# Substitutions in a nanobody designed against SpaK

The target was SpaK, a type III secretion system chaperone from Betaproteobacteria.

Target sequence: MDMQNLDIATLVKAALQHLGFPGGPVKDIDGHSTICFNFDDAPSIYLVKDEYSVWLWSRISEFNESAMAQYGNDLLTHLMEPQAYLQMGQPILAERDGYLEYRGALHQDFLQSPESFGFSLQSFFNSMSDAHEIVNR

Starting nanobody (numbered sequentially, not by an antibody scheme): QVQLQESGGGLVQAGGSLRLSCAASGTTVSLMYMGWYRQAPGKERELVAGINVGGLTLYADSVKSRFTISRDNAKNTVYLQMNSLKPEDTAVYYCAAARPGSEEPDYWGQGTQVTVSS

In silico complex, binder last:
């Protein structure tokens, strides 16, 4: 219910300030309030709010079926780790447009403060980065 | 007294590279947020790249993969390596610093002009 009234841009700015970044422009990518976090040595994180959830997602590699045979067991083991800040307790792995995507919807309790949202961003970054390392070794 | 002095700006052809430097005095760059901002004529100042105390970096979407922020603690200096420059990158570039917990940068340099010709 409160998703439609959630000011995600303000929450993201406050969470970045909590992480030690002073306020700066948070750029919407499209009309659906997509926000992009770009890092030096890691995949970007995209944040999308829809009517029901806030999603984080990253492209962790190009999709390649034969390459997946090499890392699939390690990746499945990674996906089994509980991540309580996610709505379903675990991330989703999906192929889209030729890329392997790592996705998670945030649990609503972690959208209530900059501190809990910042924790979720950090946790997703760490987990996504681990998956990225698996698929690129 | 904290002072930030930018250098390295200039005129460059599209596709070229420049490295901006921000030498700090009166503070230690490793204890502060350090950031590069830019302002083109008639536009608001925008974040280009930032690095927090812990070394985590964040980039504007328009410059990701082309620009790299780095910090040299021994020289108390922050850099912005700018590759694959485009005319849209033409702006005055500012170095900024913020103490932990600040909502805005506390200190700004004077700026250095970067002009990218087509």
């Amino acid at each position: 219910m409160d998703m439609q009234n959630l000011d995600i841009a303000t929450l993201v700015k406050a969470a970045l300030q909590h992480l030690g970044f002073p306020g700066g422009p948070v750029k919407d990518i499209d009309g659906h309030s997509t926000i992009c976090f770009n890092f030096d040595d890691a995949p970007s994180i995209y944040l999308v709010k829809d009517e029901y959830s806030v999603w984080l997602w990253s492209r962790i590699s190009e999709f390649n079926e034969s390459a997946m045979a090499q890392y699939g067991n390690d990746l499945l083991t990674h996906l089994m780790e509980p991540q309580a800040y996610l709505q379903m307790g675990q991330p989703i792995l999906a192929e889209r447009d030729g890329y392997l995507e790592y996705r998670g919807a945030l649990h609503q309790d972690f959208l209530q403060s900059p501190e809990s949202f910042g924790f979720s961003l950090q946790s997703f970054f760490n987990s996504m980065s681990d998956a990225h390392e698996i698929v690129n070794r | 007294q904290v002072q930030l002095q930018e250098s390295g700006g200039g005129l460059v052809q599209a596709g070229g590279s420049l490295r901006l430097s921000c030498a700090a005095s009166g503070t230690t760059v490793s204890l502060m947020y350090m950031g590069w901002y830019r302002q083109a004529p008639g536009k608001e100042r925008e974040l280009v790249a930032g690095i927090n105390v812990g070394g985590l970096t964040l980039y504007a979407d328009s410059v990701k993969s082309r620009f790299t922020i780095s910090r040299d603690n021994a020289k108390n200096t922050v850099y912005l390596q700018m590759n694959s420059l485009k005319p849209e990158d033409t702006a005055v570039y500012y170095c900024a610093a913020a103490r932990p917990g600040s909502e805005e940068p506390d200190y700004w340099g004077q700026g250095t002009q970067v002009t990218v010709s087509s």

All structures were modeled, and the effects on binding are computed estimates that have not been tested by experiment.

1. Ala98Ser, in CDR3, made predicted binding stronger. Alanine had rested against Pro22 in a target loop, whereas serine only grazed it. Binder Tyr33 moved from target Phe21 and Pro22 to Gly20, and binder Leu56 reached target Phe125. Since the new hydroxyl formed no hydrogen bond with the target, the gain may have come from this rearrangement. The mutant became the current lead.

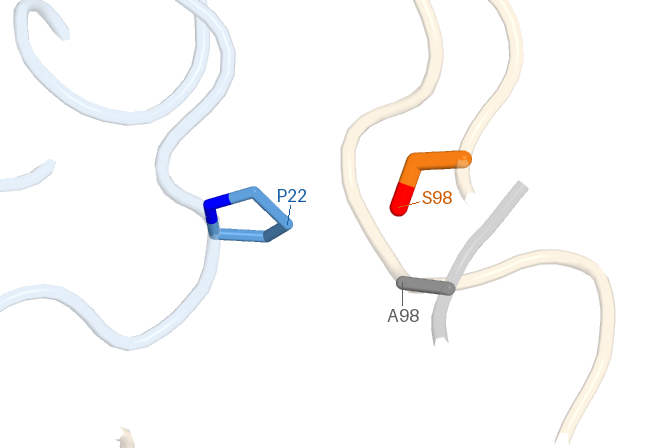
Ala98Ser beside target Pro22, with the old side chain in gray, the new one in orange and the target in blue. Each close-up shows one of several predicted models, with close polar atoms joined by dashes; only those that persist from model to model count as bonds in the text.

2. Thr57Arg + Ser102Glu gave a poorer predicted binder than the current lead and was not kept. In CDR2, Arg57 retained threonine's contact with target Asp40 and added a salt bridge. In CDR3, Ser102 had brushed target Gln17, and glutamate also brushed Phe21, Pro22 and Gly23. Binder Glu103 gained a backbone hydrogen bond to target Gly23, while framework Tyr37 lost its bond to the target Pro22 backbone. A shift along this loop may have outweighed the salt bridge, although neither substitution was tested alone.

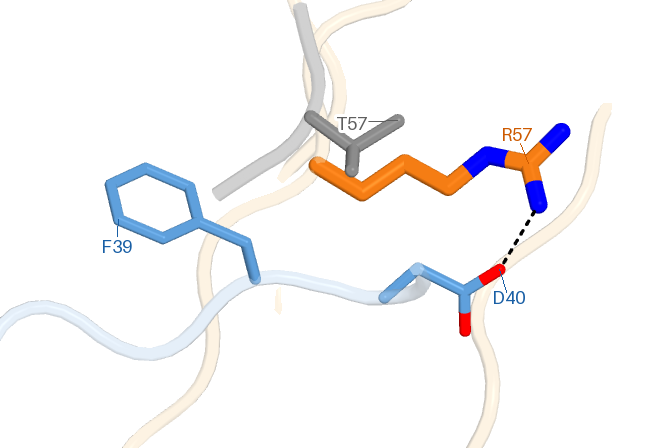
Thr57Arg with target Phe39 and Asp40.

3. For Gly50Arg + Thr57Gly + Leu58Tyr, all in CDR2, the predicted effect was strongly negative, and the mutant was dropped. It could not be placed reliably on the target, so only the old contacts offered clues. Gly50 had lain just within reach of target Phe21, Thr57 had touched target Asp40, and Leu58 had nestled among target Leu16, Phe21, Phe37 and Phe39. A long charged residue and a larger aromatic ring may have crowded this hydrophobic patch.

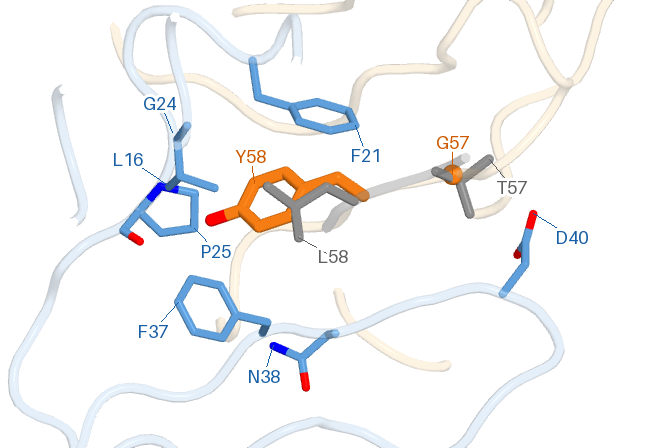
Leu58Tyr + Thr57Gly, overlaid on the earlier design's pose, near target Leu16, Phe21, Phe37 and Asp40.

4. The Tyr33Ser + Thr57Arg mutant was expected to be a stronger binder and became the current lead. In CDR1, serine kept tyrosine's contact with target Gly20 with much less bulk, and Arg57 again paired with the negative charge of target Asp40. Binder Gly101 gained a backbone hydrogen bond to target Gln17, while binder Leu58 lost contact with target Leu16. Arg57 had now appeared in both a loss and a gain, so its salt bridge alone did not decide the outcome.

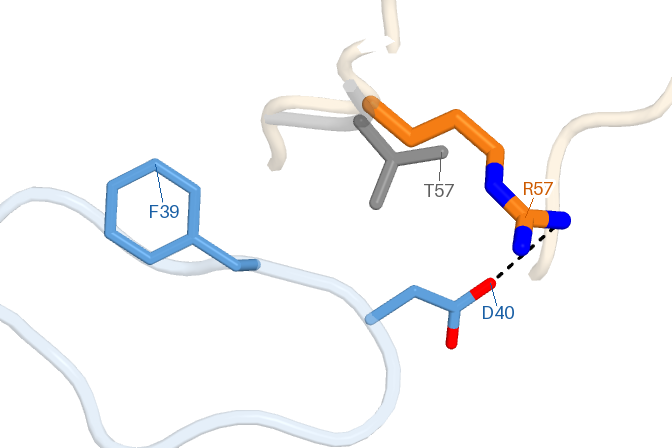
Thr57Arg alongside target Phe39 and Asp40.

5. With Arg57Lys + Leu58Gly, predicted binding was much weaker, and the current lead stood. No dependable model of the complex emerged. Lysine preserved the charge that had faced target Asp40, but glycine removed the side chain that had lain against target Phe21, Phe37 and Phe39. Loss of this hydrophobic packing was the likelier cause, though it was not isolated.

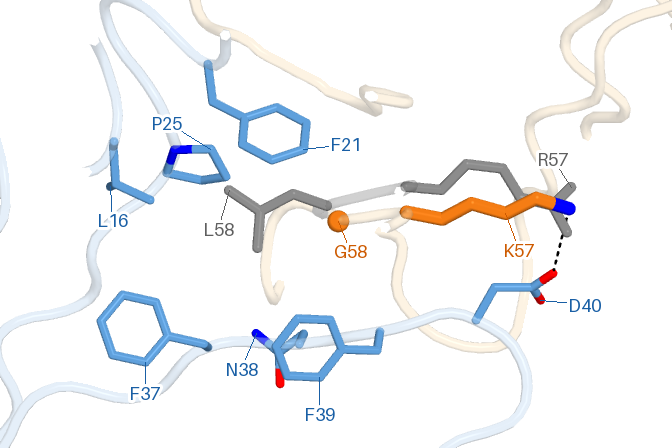
Leu58Gly + Arg57Lys near target Phe21, Phe37, Phe39 and Asp40.

6. Leu58Pro + Ser98Asn + Glu103Asp produced a far poorer predicted binder, which was discarded. Of the target phenylalanines that leucine had contacted, Pro58 kept only Phe21. Asn98 met target Gly20 instead of Pro22, and the shorter Asp103 largely withdrew from target Gln17. Binder Arg57 also lost its packing against target Asp40, and binder Tyr59 a backbone hydrogen bond to target Asn38. Proline may have distorted this stretch of CDR2, and new hydrogen bonds elsewhere evidently did not compensate.

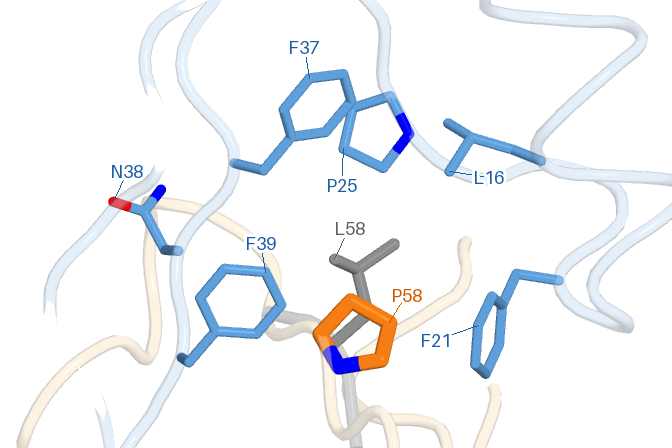
Leu58Pro with target Leu16, Phe21, Phe37 and Phe39.

7. Gly54Asp + Tyr59Ile + Pro100Ser had a positive predicted effect, and all three substitutions were carried forward. In CDR2, Asp54 came close to target Gln122, where glycine had made no lasting contact. Ile59 lost some of tyrosine's contacts but kept the backbone pairing with target Asn38 and the packing against Phe39 and Asp40. In CDR3, Ser100 hydrogen-bonded to the backbone of target His18, a residue proline had only skimmed. Binder Asn52 and Leu56 also engaged target Gln122, and framework Asp61 bonded to target Asn38. The gain could not be assigned to any one substitution.

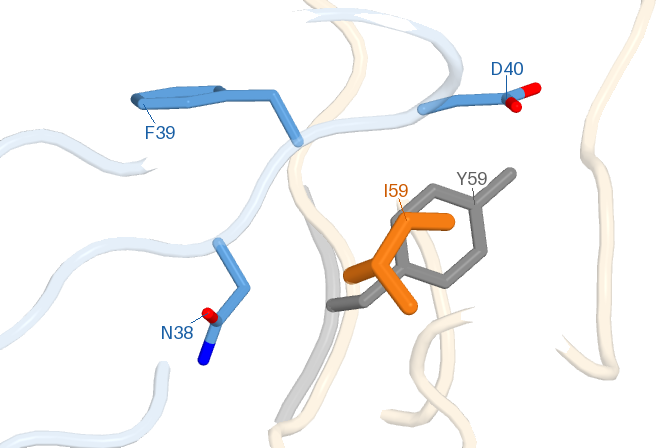
Tyr59Ile beside target Asn38, Phe39 and Asp40.

8. Leu56Arg alone made predicted binding much weaker and was rejected. This CDR2 leucine had bridged the target's loop residues Phe21 and Phe39 and its helical residues Gln122 and Phe125. Arginine kept only Phe125 and added a hydrogen bond to target Asn126, while binder Asn52 lost its bond to target Gln122. A charged side chain appeared to be a poor replacement for leucine on this largely aromatic surface.

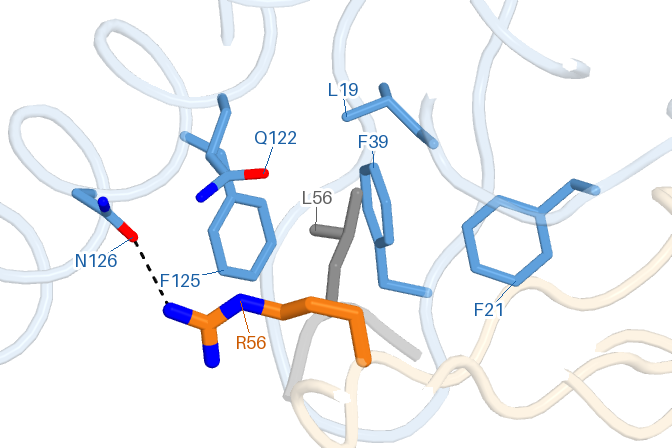
Leu56Arg among target Phe21, Phe39, Gln122, Phe125 and Asn126.

9. Ser33Phe + Ser102Leu was expected to be a much weaker binder and was set aside. Position 33 exchanged target Gly20 for Phe21 and Pro22, and Leu102 extended serine's faint contacts to target Phe21 and Gly23. As in mutant 2, binder Glu103 bonded to target Gly23, while binder Tyr37 lost its bond to target Pro22. Framework Leu47 also left target Phe21 and Gly24. Both mutants combined an aromatic residue at 33 with a longer one at 102, which may have drawn the target loop away from the framework.

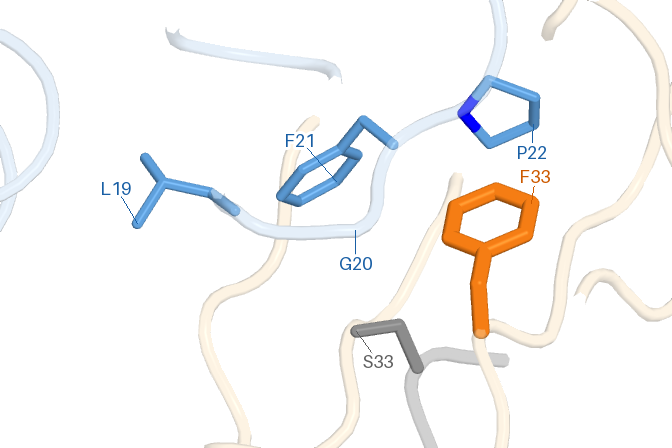
Ser33Phe with target Leu19, Gly20, Phe21 and Pro22.

10. The predicted effect of Leu56Ile + Ser100Pro + Glu103Trp was negative, leaving the current lead in place. Ile56 reached the same target residues as leucine, and Trp103 lay against target Gln17 as glutamate had. Proline, which cannot donate a hydrogen bond, gave up the bond to target His18, and neighboring Gly101 lost its bond to target Gln17. Binder Asp54 replaced Asn52 as the hydrogen-bond partner of target Gln122. The contacts did not establish which change was costly.

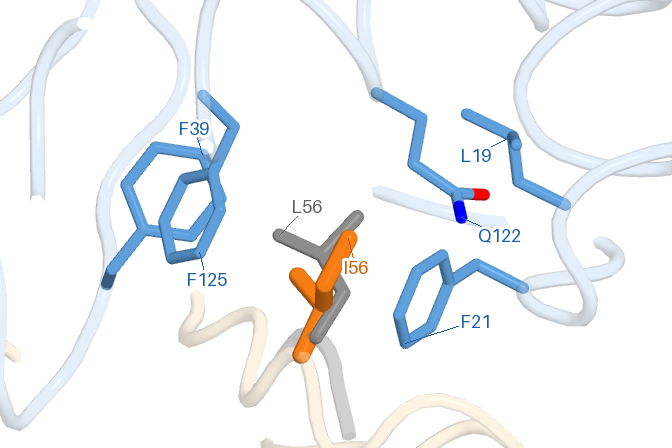
Leu56Ile among target Phe21, Phe39, Gln122 and Phe125.

11. Leu56Thr + Ser98Leu yielded a much poorer predicted binder and was not retained. Its position on the target was too uncertain to assign contacts. The smaller, polar threonine probably covered target Phe21, Phe39 and Phe125 less well than Leu56 had. Leucine at 98 may also have been too bulky for serine's place beside target Pro22.

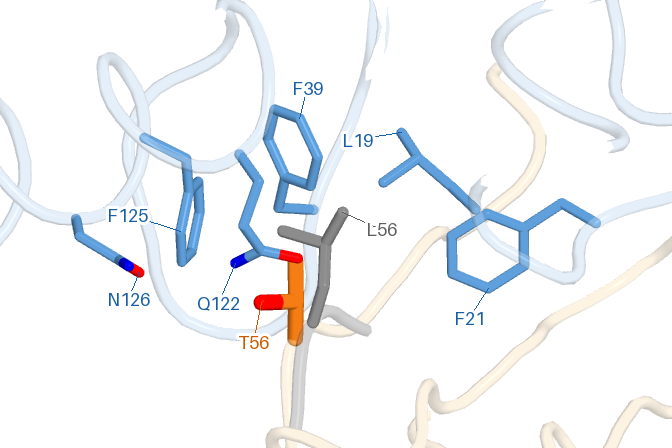
Leu56Thr, overlaid on the earlier design's pose, near target Phe21, Phe39, Gln122 and Phe125.

12. After Ser102Asp + Glu104Tyr + Pro105Gly in CDR3, predicted binding was far weaker, and the mutant was dropped. Pro105 had rested on target Pro22, which Ser102 and Glu104 had touched lightly, but none of the replacements held a consistent target contact. Binder Ser98 also left target Pro22, and binder Ser100 and Gly101 lost their hydrogen bonds to the target helix. Exchanging a rigid proline for a flexible glycine may have loosened the whole loop, though the other substitutions could have contributed.

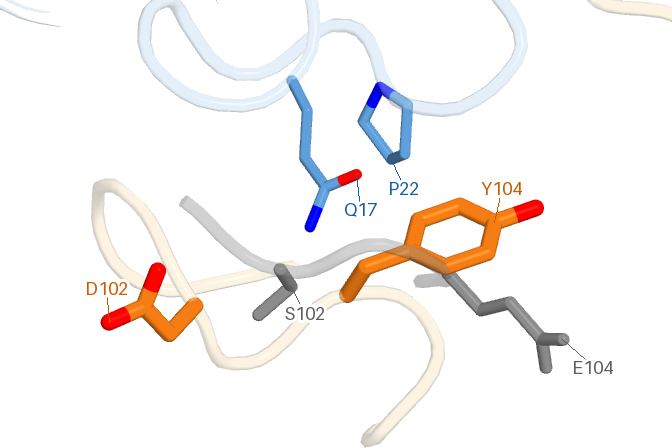
Ser102Asp + Glu104Tyr with target Gln17 and Pro22.

13. Ser33Thr + Ser100Gln + Pro105Phe had a large negative predicted effect and was not adopted. Thr33 stayed against target Gly20, added a hydrogen bond to its backbone and reached Phe21. Gln100 lost serine's bond to target His18, while Phe105 still contacted target Pro22. Elsewhere, binder Leu47 left target Phe21, and binder Asn52 and Leu56 lost their contacts with target Gln122. The larger side chains may have shifted how the nanobody sat, at a cost that the added contacts did not repay.

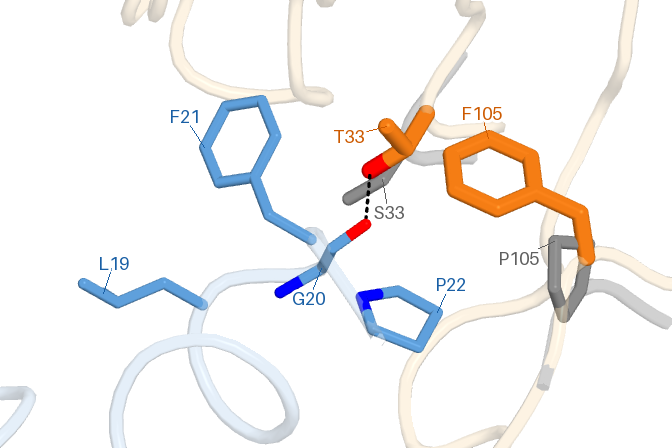
Ser33Thr + Pro105Phe near target Gly20, Phe21 and Pro22.

14. Ser102Pro left predicted binding essentially unchanged, so the current lead was kept. Proline, like serine, only grazed target Gln17 and Pro22, and no other contact changed. This peripheral position appeared to need neither a hydroxyl nor a flexible backbone.

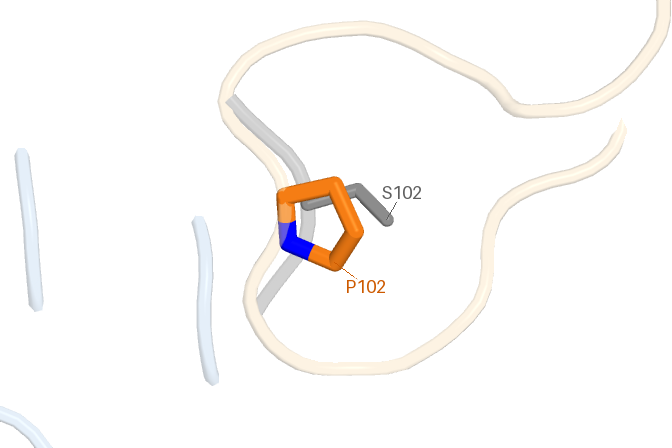
Ser102Pro, with no target residue close enough to be drawn.

15. For Ser98Asp, the predicted effect was about neutral, and serine was retained. Aspartate maintained the contact with target Pro22. Binder Leu47 gained target Pro25, while binder Ser100 and Gly101 lost their hydrogen bonds to target His18 and Gln17. Those bonds therefore seemed either minor or readily compensated, which cautioned against blaming them alone for earlier losses.

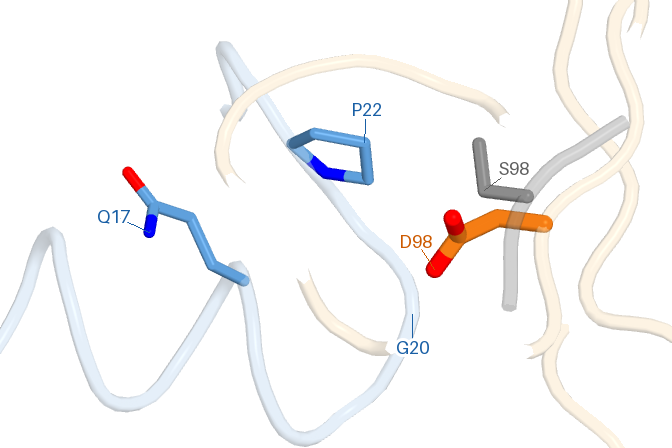
Ser98Asp with target Gln17, Gly20 and Pro22.

16. The Ser102Thr mutant was expected to bind about as well as the current lead and did not replace it. Threonine made the same glancing contacts as serine with target Gln17 and Pro22, consistent with tolerance for compact residues here. Binder Leu47 and Leu58 reached target Pro25, and binder Ile59 settled against target Asn38, without evident benefit.

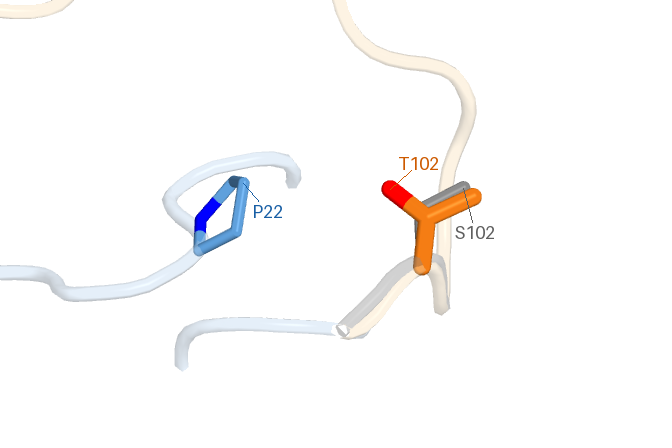
Ser102Thr beside target Pro22.

17. Gly50Ala + Asp54Thr + Ile59Thr gave a comparable predicted binder and was not carried forward. Ala50 made fuller contact with target Phe21 than glycine had, and Thr54 turned a light contact with target Gln122 into a hydrogen bond. Thr59 kept the backbone pairing with target Asn38 and added a bond to it, but no longer lay against Phe39. Binder Leu47, Asn52 and Lys64 lost interactions with target Phe21, Gln122 and Asn38, respectively, so gains and losses at the same target residues may have canceled.

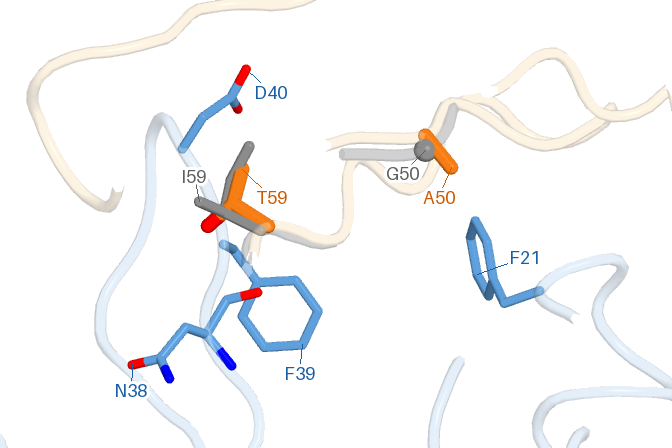
Ile59Thr + Gly50Ala with target Phe21, Asn38, Phe39 and Asp40.

The best design overall was mutant 7, which carried Tyr33Ser + Gly54Asp + Thr57Arg + Tyr59Ile + Ala98Ser + Pro100Ser. Its predicted binding was much stronger than that of the starting nanobody, and its interface was modeled with confidence.

Final sequence: QVQLQESGGGLVQAGGSLRLSCAASGTTVSLMSMGWYRQAPGKERELVAGINVDGLRLIADSVKSRFTISRDNAKNTVYLQMNSLKPEDTAVYYCAASRSGSEEPDYWGQGTQVTVSS

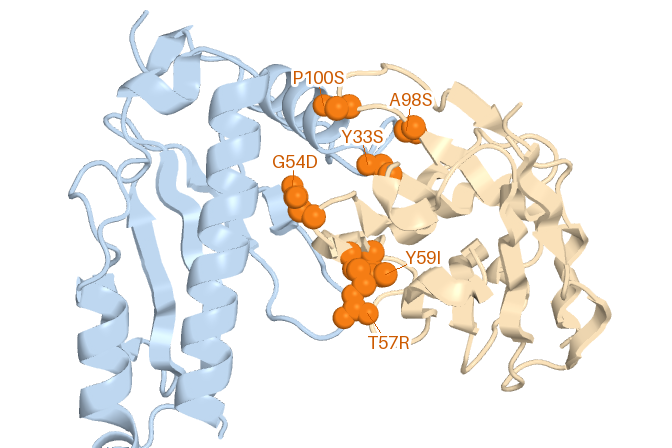
The whole final complex, with the target in pale blue, the binder in pale orange and the side chains that differ from the start as orange spheres.

Against SpaK, the predictions favored leucines at binder positions 56 and 58 to cover the aromatic patch around target Phe21, Phe39 and Phe125. Beside this patch, the best design paired Arg57 with target Asp40 and the backbone of position 59 with target Asn38, a bond that tyrosine, isoleucine and threonine all supported. Binder Asn52, Asp61 and Lys64 supplied further hydrogen bonds. Along the target loop from Gly20 to Gly24, the predictions favored small residues at binder positions 33 and 50, serine or aspartate at 98 and proline at 105, with framework Tyr37 and Leu47 remaining in contact. Binder position 102 accepted serine, proline or threonine.

The clearest change to avoid in the binder was arginine at 56. The predictions also disfavored mutants that replaced Leu58 or Pro105, put threonine at 56, or placed long side chains at 50 or 102, although those changes were only tested in combination. Overall, they favored preserving hydrophobic coverage and the fit against the target loop over simply adding contacts.